Reshaping an Antibody Fv Against a STAS Domain Protein

The target is a STAS domain-containing protein from Actinomycetes, possibly a single domain of it: MTIAITTFDCGGARIRAHCRHLATVVSIWGEIDSDNVERVGEYLRRFILGNSPVVLDMSGVTEFTLAGVPLLSMFDDGCNAAGVEWTLVPSEAVSAMVGDVFPANHSVHEALRDLADAIDNRRQLVLPLIKKSA

The starting Fv, with its heavy and light chains each numbered sequentially: VH: EVQLVESGGGLVQPGGSLRLSCAASGYNFIYDYIHWVRQAPGKGLEWIGGILPSIGFTIFSPKFKGRFTISADTSKNTAYLQMNSLRAEDTAVYYCAREPDRGDLDYWGQGTLVTVSS VL: DIQMTQSPSSLSASVGDRVTITCRASSSVSSIYVHWYQQKPGKAPKLLIYSNSNLGSGVPSRFSGSRSGTDFTLTISSLQPEDFATYYCQQDSTRVTFGQGTKVEIK

Folding the sequences together gives this model.
């Protein structure tokens, strides 16, 4: 099934989400600044309410101002409270601002591979318990 | 009603240290930056740095990095400016101000005077 | 780091005059937004304009802000007695930077 994915415009930023088996990949391009950060945050919140892990792909973010740091902090807190795993794929602009504050991957490919490995490890821990109780 | 109240200013000798406090109320303290801005007598506004209390993220004007540090205690809704190796040119009124997600400094304290003289 | 060069440093004007104050940014990046503050002697600064052109809470409509390229402008359309003060611009990109200030004095 191919889901039609609409690009969401947030002033100087564009956002597109791709649902995958193991994660939702939320890609952002353009600018995150004090003009659009509230709208970006409102859109991202919907992926905290989902059950799937999130790869927040900010590799296309060319400008990232002070206002973006609270956005990521609120997203991280929301994900932790909801039990939603997430990881950041930063651009150079994002890395220059936040450094190592958030767990990050170099690419979406790396992020999805690491997530797949983590899920496989959890299944190995759970599967023996489930099969014994039958 | 957002309120910010600075305290801890006073007279200090050159080479001394002083810690200023900014007590905040009336909003969710942890997700808005608190900035420190100073103003020497008869001079303009000069940004020192800021903190995002939720994660302890700080950012500084290059001029002040190393001598001044900024911290926050989220249990007290209070930000701090630690000033070391003070000089006469650090004499100023020190303000704290809130930056919401709009990027402006919308609420300011009334300031606390720091005087560095022998 | 983005520097804000504010001009003029001072001006004298009469009640009713149109007053224009300019800040120039050292960079042309589109993510620069400028905020304007009014400060009276012995008081903390007060927000007038946020994000280039939006009026702060309770700010009279005679104040306006605009951007043209790297130039950001505060305009007072008809100066009132309470408007004699010092005005500052501030940008909010990766750091906070203030302009040097403009003192508006009674002629």
């Amino acid at each position: 099934m191919t889901i039609a994915i609409t690009t969401f415009d947030c002033g100087g930023a564009r956002i597109r989400a791709h649902c995958r088996h193991l994660a939702t990949v939320v890609s952002i391009w353009g600018e995150i600044d004090s003009d659009n950060v509230e709208r970006v945050g409102e859109y991202l919140r919907r992926f905290i309410l989902g059950n799937s892990p999130v790869v927040l792909d900010m590799s296309g973010v060319t400008e990232f101002t002070l206002a973006g740091v609270p956005l990521l902090s609120m997203f991280d807190d929301g994900c932790n409270a909801a039990g939603v795993e997430w990881t950041l794929v930063p651009s150079e602009a994002v890395s220059a601002m936040v450094g190592d504050v958030f767990p990050a991957n170099h690419s979406v490919h790396e992020a999805l591979r690491d997530l797949a490995d983590a899920i496989d490890n959890r299944r190995q821990l759970v599967l023996p318990l489930i099969k014994k109780s039958a | 009603e957002v309120q910010l109240v600075e305290s801890g200013g006073g007279l200090v000798q050159p080479g001394g240290s002083l810690r200023l406090s900014c007590a905040a109320s009336g909003y969710n303290f942890i997700y808005d930056y608190i900035h420190w801005v100073r103003q020497a007598p008869g001079k303009g506004l000069e940004w020192i740095g800021g903190i995002l209390p939720s994660i302890g993220f700080t950012i500084f004007s290059p001029k002040f990095k190393g001598r001044f540090t900024i911290s926050a205690d989220t249990s007290k809704n209070t930000a701090y400016l630690q000033m070391n190796s003070l000089r006469a040119e650090d004499t100023a009124v020190y303000y704290c101000a809130r930056e919401p997600d709009r990027g402006d400094l919308d609420y300011w304290g009334q300031g606390t005077l720091v005087t560095v003289s022998s | 780091d983005i520097q804000m060069t504010q001009s003029p440093s001072s001006l004298s004007a009469s009640v009713g005059d149109r007053v224009t104050i300019t800040c120039r940014a050292s960079s042309s990046v589109s993510s620069i937004y400028v905020h304007w503050y009014q400060q009276k002697p012995g008081k903390a600064p007060k927000l007038l304009i946020y994000s280039n052109s939006n009026l702060g809470s309770g700010v009279p409509s005679r104040f306006s802000g605009s951007r043209s390229g790297t130039d950001f402008t505060l305009t007072i359309s008809s100066l009132q007695p309470e408007d004699f003060a010092t005005y500052y611009c501030q940008q909010d990109s990766t750091r906070v930077t203030f302009g040097q200030g403009t003192k508006v004095e009674i002629k």

Every structure and binding effect described here is inferred by computation, not observed.

Q: Round 1 makes heavy Y31F and light Y33D/S93E in the starting design, our baseline. Heavy Tyr31 packs on target Met74 and hydrogen-bonds to Asp77, light Tyr33 rests on target Asp33 and Asp35, and light Ser93 makes a backbone hydrogen bond with target Leu66. Is binding impaired?

A: Yes, severely, by prediction, and the variant finds no reliable pose. Perhaps new carboxylates are repelled by this acidic surface, though the lost heavy Tyr31 hydroxyl could also matter.

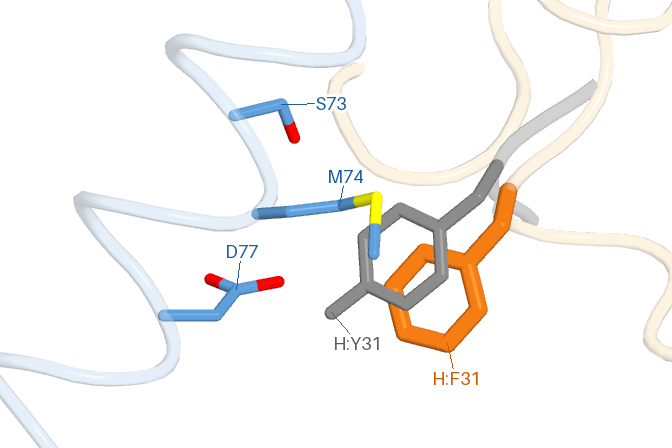
Heavy Y31F, overlaid on the baseline pose near target Met74 and Asp77, with the old side chain gray, the new one orange and target residues blue. These views use one predicted model apiece and draw its polar contacts as dashes; the description keeps to bonds found in a majority of the models.

Q: Round 2 tries heavy Y33F/F57I and light S31D. Heavy Tyr33 touches target Pro70 and Leu66, hydrogen-bonding to the latter's backbone. Heavy Phe57 covers target Val69 and Met97, while light Ser31 lies against target Asp33 and hydrogen-bonds to Glu63. Is binding worse or better?

A: Much worse, as modelled, with no dependable pose. An aspartate between two target acids is a plausible culprit, but the changes cannot be separated here.

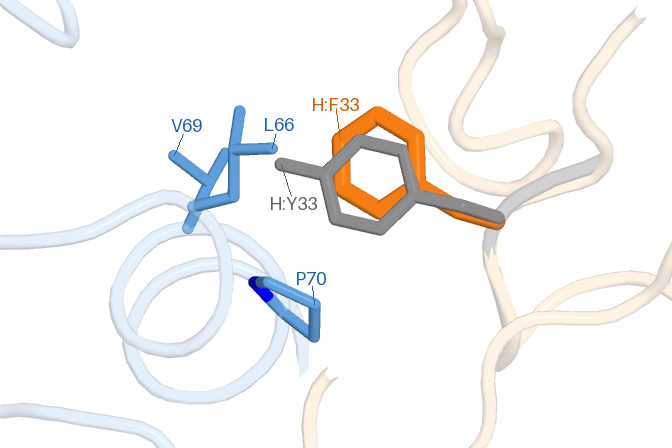
Heavy Y33F, overlaid on the baseline pose by target Leu66, Val69 and Pro70.

Q: Round 3 changes only light Thr94, which packs on target Met97. After T94S, does the Fv bind more or less avidly?

A: Far less avidly, the prediction suggests. Serine merely grazes target Leu66 and Met97. Threonine's methyl group probably supplies nonpolar packing that serine cannot reach.

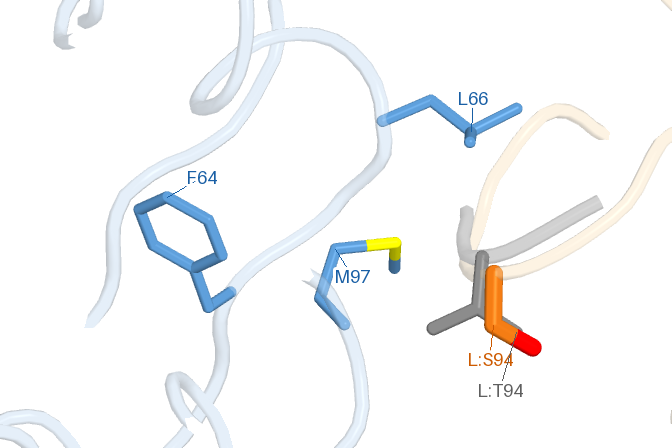
Light T94S beside target Phe64, Leu66 and Met97.

Q: Round 4 brings heavy L52I/G103M and light S31R. Heavy Leu52 packs on target Val69 and Pro70, heavy Gly103 brushes target Ser34, and light Ser31 bonds to target Glu63. Does binding drop?

A: Yes, predicted binding drops steeply, and no trustworthy pose emerges. Arginine would seem to suit the nearby acids, but its bulk may not fit, and either heavy change could also disturb the packing.

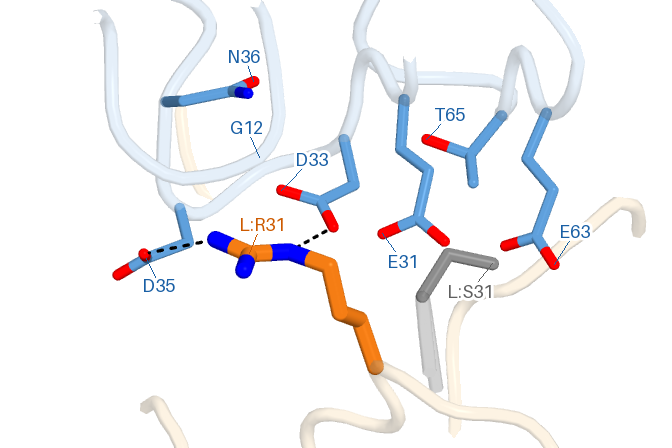
Light S31R near target Glu31, Asp33, Asp35 and Glu63.

Q: Round 5 combines heavy Y31D/Y33V with light D92Y. The heavy tyrosines cover target Met74 and Asp77, and Leu66 and Pro70, respectively; light Asp92 hydrogen-bonds to target Ser34. Is binding impaired?

A: Yes, it is computed to be badly impaired, and the pose is uncertain. Removing both rings and setting an acid near target Asp77 are likely costs, as is the added bulk at light 92.

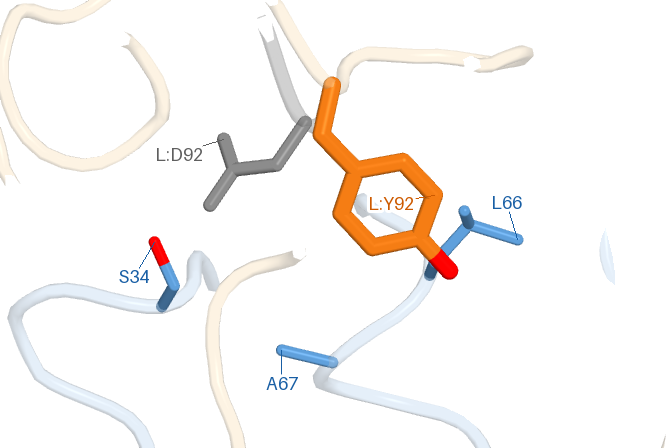
Light D92Y, overlaid on the baseline pose near target Ser34, Leu66 and Ala67.

Q: In round 6, heavy Tyr31 sits on target Met74 and Asp77, heavy Ile55 on target Ser73 and Phe102, and light Ser30 bonds to target Glu31. Is binding worse or better with heavy Y31R/I55E and light S30K?

A: Far worse, by prediction, with no settled pose. The positive charges look complementary, but they may not repay the loss of a ring and a glutamate placed against target Phe102.

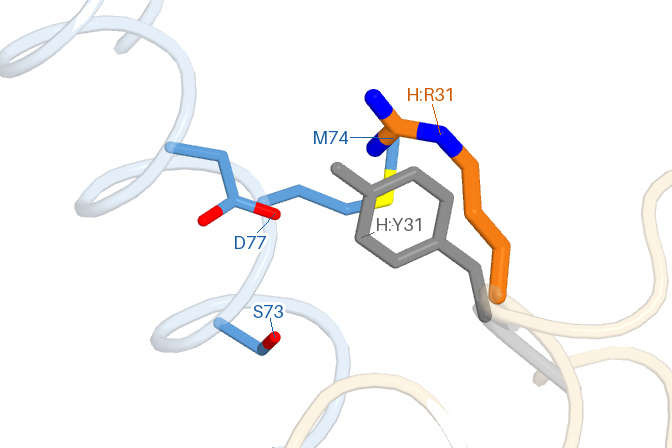
Heavy Y31R, overlaid on the baseline pose by target Ser73, Met74 and Asp77.

Q: Round 7 alters heavy Arg102 and light Asp92, both hydrogen-bonded to target Ser34, the arginine through its backbone. After heavy R102Y and light D92E, does the Fv bind more or less avidly?

A: Apparently neither; predicted binding is about the same, and the baseline stays. Heavy Tyr102 keeps the backbone bond, which needs no particular side chain. Light Glu92 exchanges its bond for packing on target Leu66, perhaps an even trade.

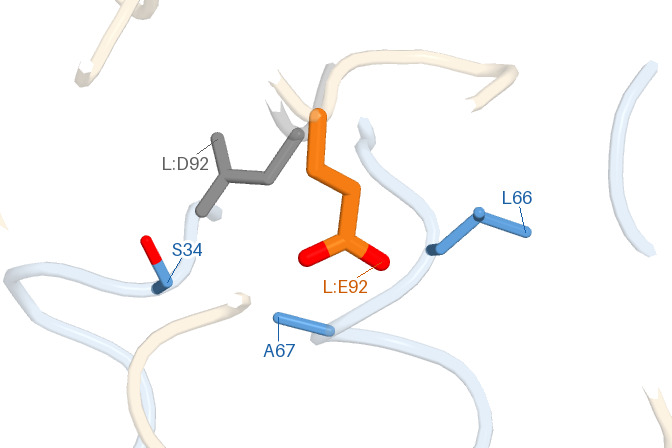
Light D92E near target Ser34, Leu66 and Ala67.

Q: For round 8, judge heavy D101P with light Y33F/T94S. Heavy Asp101 lies near the like-charged target Glu38, light Tyr33 on target Asp33 and Asp35, and light Thr94 on target Met97. Does binding drop?

A: Yes, sharply in the model, leaving no credible pose. Light T94S was costly alone and may be explanation enough, so we learn little about its companions.

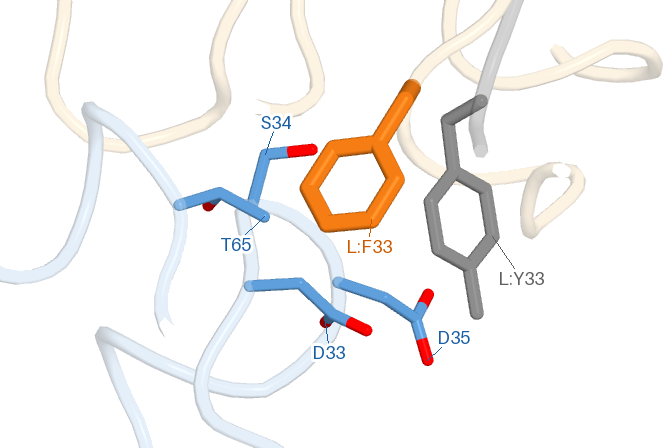
Light Y33F, overlaid on the baseline pose by target Asp33, Ser34 and Asp35.

Q: Round 9 takes heavy Y33F by itself. The tyrosine packs on target Leu66 and Pro70 and hydrogen-bonds to the Leu66 backbone. Is binding impaired?

A: Not at all; it is predicted to be enhanced, and this becomes the baseline. Phenylalanine gives up the hydrogen bond but adds target Val69 to its packing. A wholly nonpolar ring seems to suit this greasy patch, which suggests that round 2 suffered from its other changes.

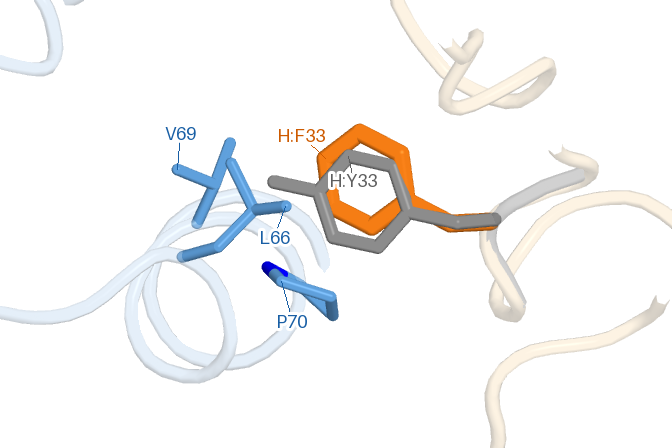
Heavy Y33F against target Leu66, Val69 and Pro70.

Q: Round 10 turns to light Ser30, which now only skims target Glu31 and Glu63. Is binding worse or better with S30G?

A: Worse, as computed. Glycine keeps only a faint touch on target Glu63, and neighboring light Ser31 stops packing on that residue. Serine may help hold the loop in shape.

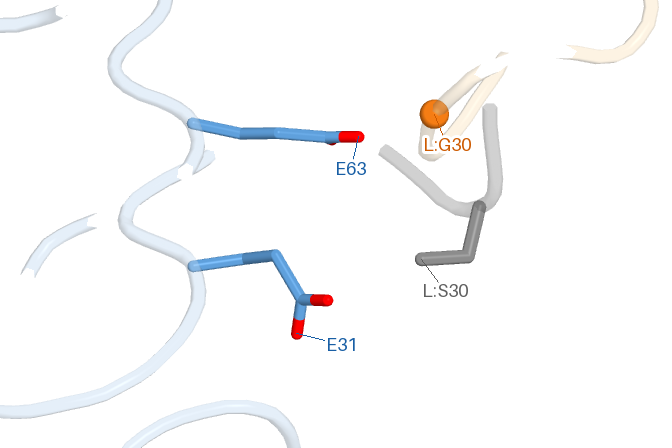
Light S30G near target Glu31 and Glu63.

Q: Round 11 changes that same light Ser30 along with light Ser31, which lies on target Asp33 and bonds to Glu63 through both backbone and side chain. After S30Q/S31N, does the Fv bind more or less avidly?

A: Much less avidly, it seems from the model. Light Gln30 makes no lasting contact. Light Asn31 reaches target Glu31 and still bonds to Glu63, but loses the backbone bond and the Asp33 contact. Larger side chains may unseat this loop.

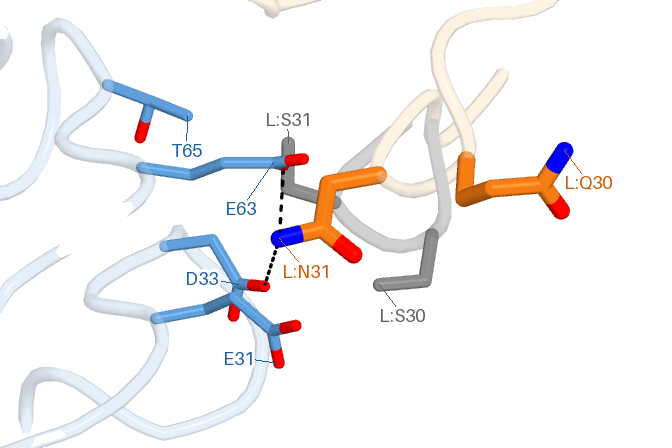
Light S30Q/S31N near target Glu31, Asp33, Glu63 and Thr65.

Q: Round 12 pairs heavy I59T with light V29K. Heavy Ile59 packs on target Leu66, and light Val29 is at the fringe of target Glu63. Does binding drop?

A: Yes, predicted binding drops. Heavy Thr59 still meets target Leu66 and light Lys29 packs on Glu63, but light Tyr33 slips off target Asp33. That shift, or threonine's smaller nonpolar surface, could be responsible.

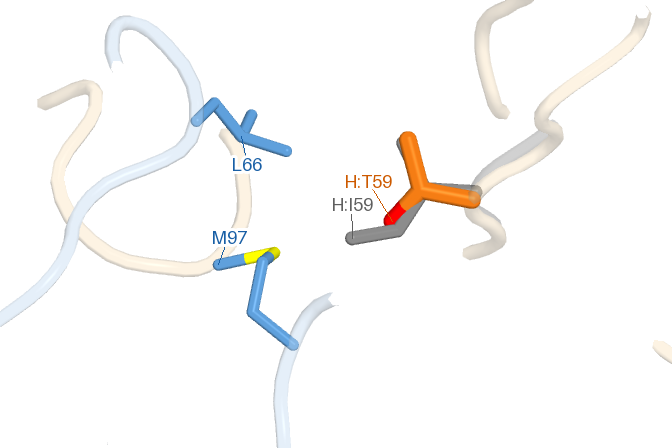
Heavy I59T beside target Leu66 and Met97.

Q: In round 13, light Asp92 bonds to target Ser34 and light Thr94 rests on target Met97. Is binding impaired by light D92Y/T94M?

A: Yes, greatly, according to the prediction, and no pose is convincing. Both replacements are larger, so crowding is a reasonable guess.

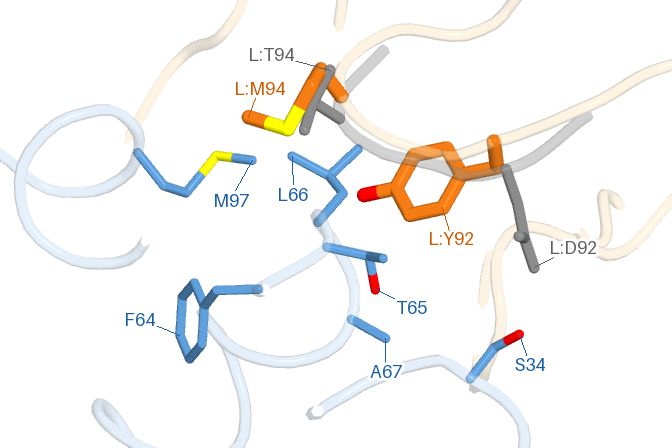
Light D92Y/T94M, overlaid on the baseline pose near target Ser34, Leu66 and Met97.

Q: Round 14 replaces heavy Tyr31, on target Met74 and Asp77, light Ser31, on target Asp33 and Glu63, and light Tyr33, on target Asp33 and Asp35. Is binding worse or better with heavy Y31G and light S31D/Y33N?

A: Far worse, as modelled, without a reliable pose. Rings vanish from both chains and an acid again faces acids; any of these could contribute.

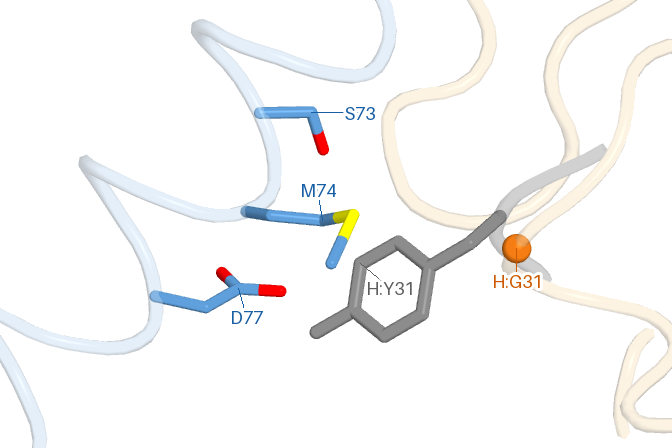
Heavy Y31G, overlaid on the baseline pose by target Ser73, Met74 and Asp77.

Q: Round 15 revisits heavy Phe33, packed on target Leu66, Val69 and Pro70. After F33H, does the Fv bind more or less avidly?

A: Far less avidly, the computation indicates, and the pose becomes doubtful. Histidine is smaller and more polar than phenylalanine or tyrosine, so this patch appears to want a large, hydrophobic ring.

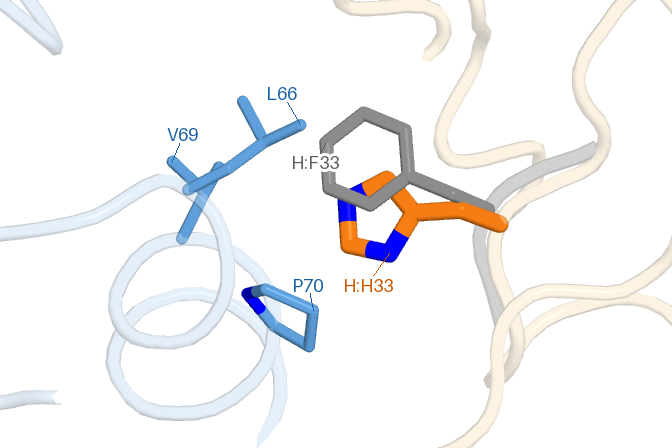
Heavy F33H, overlaid on the baseline pose by target Leu66, Val69 and Pro70.

Q: For round 16, judge heavy R102T with light S93Y. Both old residues make hydrogen bonds through their backbones, heavy Arg102 to target Ser34 and light Ser93 to target Leu66. Does binding drop?

A: No, it is predicted to climb, and both changes join the baseline. Light Tyr93 keeps the backbone bond, packs on target Glu63 and Thr65, and hydrogen-bonds to Glu63. Light Ser31 switches its bonding from target Glu63 to Asp33, while heavy Thr102 hardly reaches target Ser34. The tyrosine's new contacts are the likelier source of the gain, though it is not tested alone.

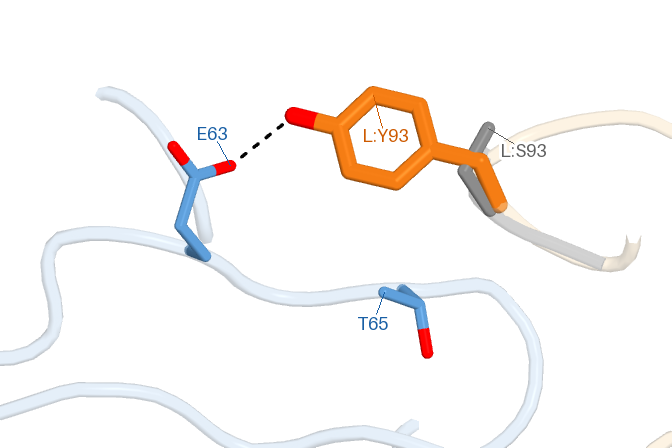
Light S93Y against target Glu63 and Thr65.

Q: Round 17 makes heavy E99M and light V29S/Y33F. Heavy Glu99 grazes target Leu66, light Val29 grazes target Glu63, and light Tyr33 packs on target Asp33 and Asp35. Is binding impaired?

A: No, the model has it enhanced, and all three changes are kept. Heavy Met99 packs on target Leu66, light Ser29 hydrogen-bonds to target Glu63, and light Phe33 preserves the ring's contacts. Heavy Asp101 also escapes its close approach to target Glu38. Matching nonpolar to nonpolar and hydroxyl to acid probably helps, but no single change can claim the credit.

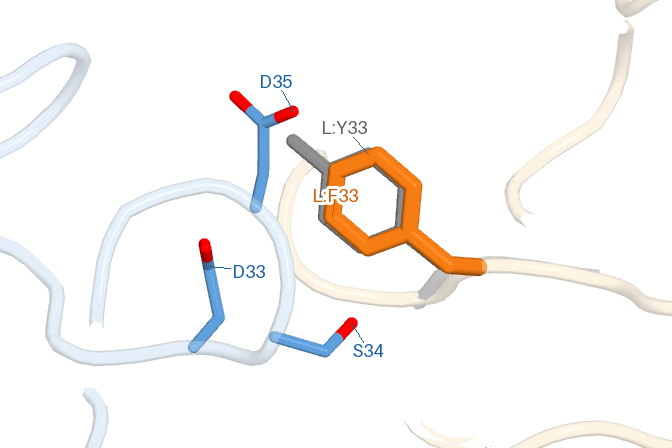
Light Y33F beside target Asp33, Ser34 and Asp35.

The round 17 design is the best overall, carrying heavy Y33F/E99M/R102T and light V29S/Y33F/S93Y. It has a confidently modelled interface and is predicted to bind far better than the start.

Its sequence is: VH: EVQLVESGGGLVQPGGSLRLSCAASGYNFIYDFIHWVRQAPGKGLEWIGGILPSIGFTIFSPKFKGRFTISADTSKNTAYLQMNSLRAEDTAVYYCARMPDTGDLDYWGQGTLVTVSS VL: DIQMTQSPSSLSASVGDRVTITCRASSSSSSIFVHWYQQKPGKAPKLLIYSNSNLGSGVPSRFSGSRSGTDFTLTISSLQPEDFATYYCQQDYTRVTFGQGTKVEIK

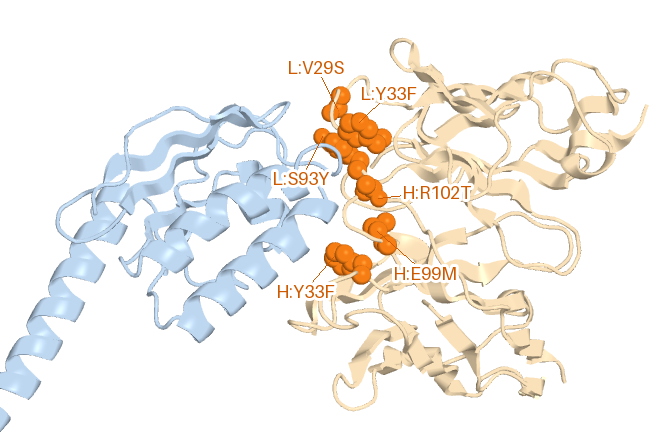
The final complex, with the target pale blue, the binder pale orange and side chains that differ from the start as orange spheres.

So what does this target want? The predictions favor nonpolar cover for its Leu66, Val69, Pro70 and Met97: phenylalanine at heavy 33, supported by heavy Leu52, Phe57, Ile59 and Met99, and threonine at light 94. The single changes speak most clearly, preferring phenylalanine to tyrosine or histidine at heavy 33, threonine to serine at light 94, and serine to glycine at light 30.

Around target Asp33, Asp35 and Glu63, the predictions favor neutral side chains: small hydrogen-bonding serines at light 29 and 31, a tyrosine at light 93 with its backbone bonded to target Leu66, and an aromatic ring at light 33. Heavy Tyr31 holds target Met74 and Asp77, light 92 accepts aspartate or glutamate, and heavy 102 appears permissive.

They disfavor new acids facing the target's acids, long positive side chains added for charge complementarity, bulk at light 92 and 94, and replacing heavy Tyr31. Those warnings are less certain, because each rests on changes made in combination.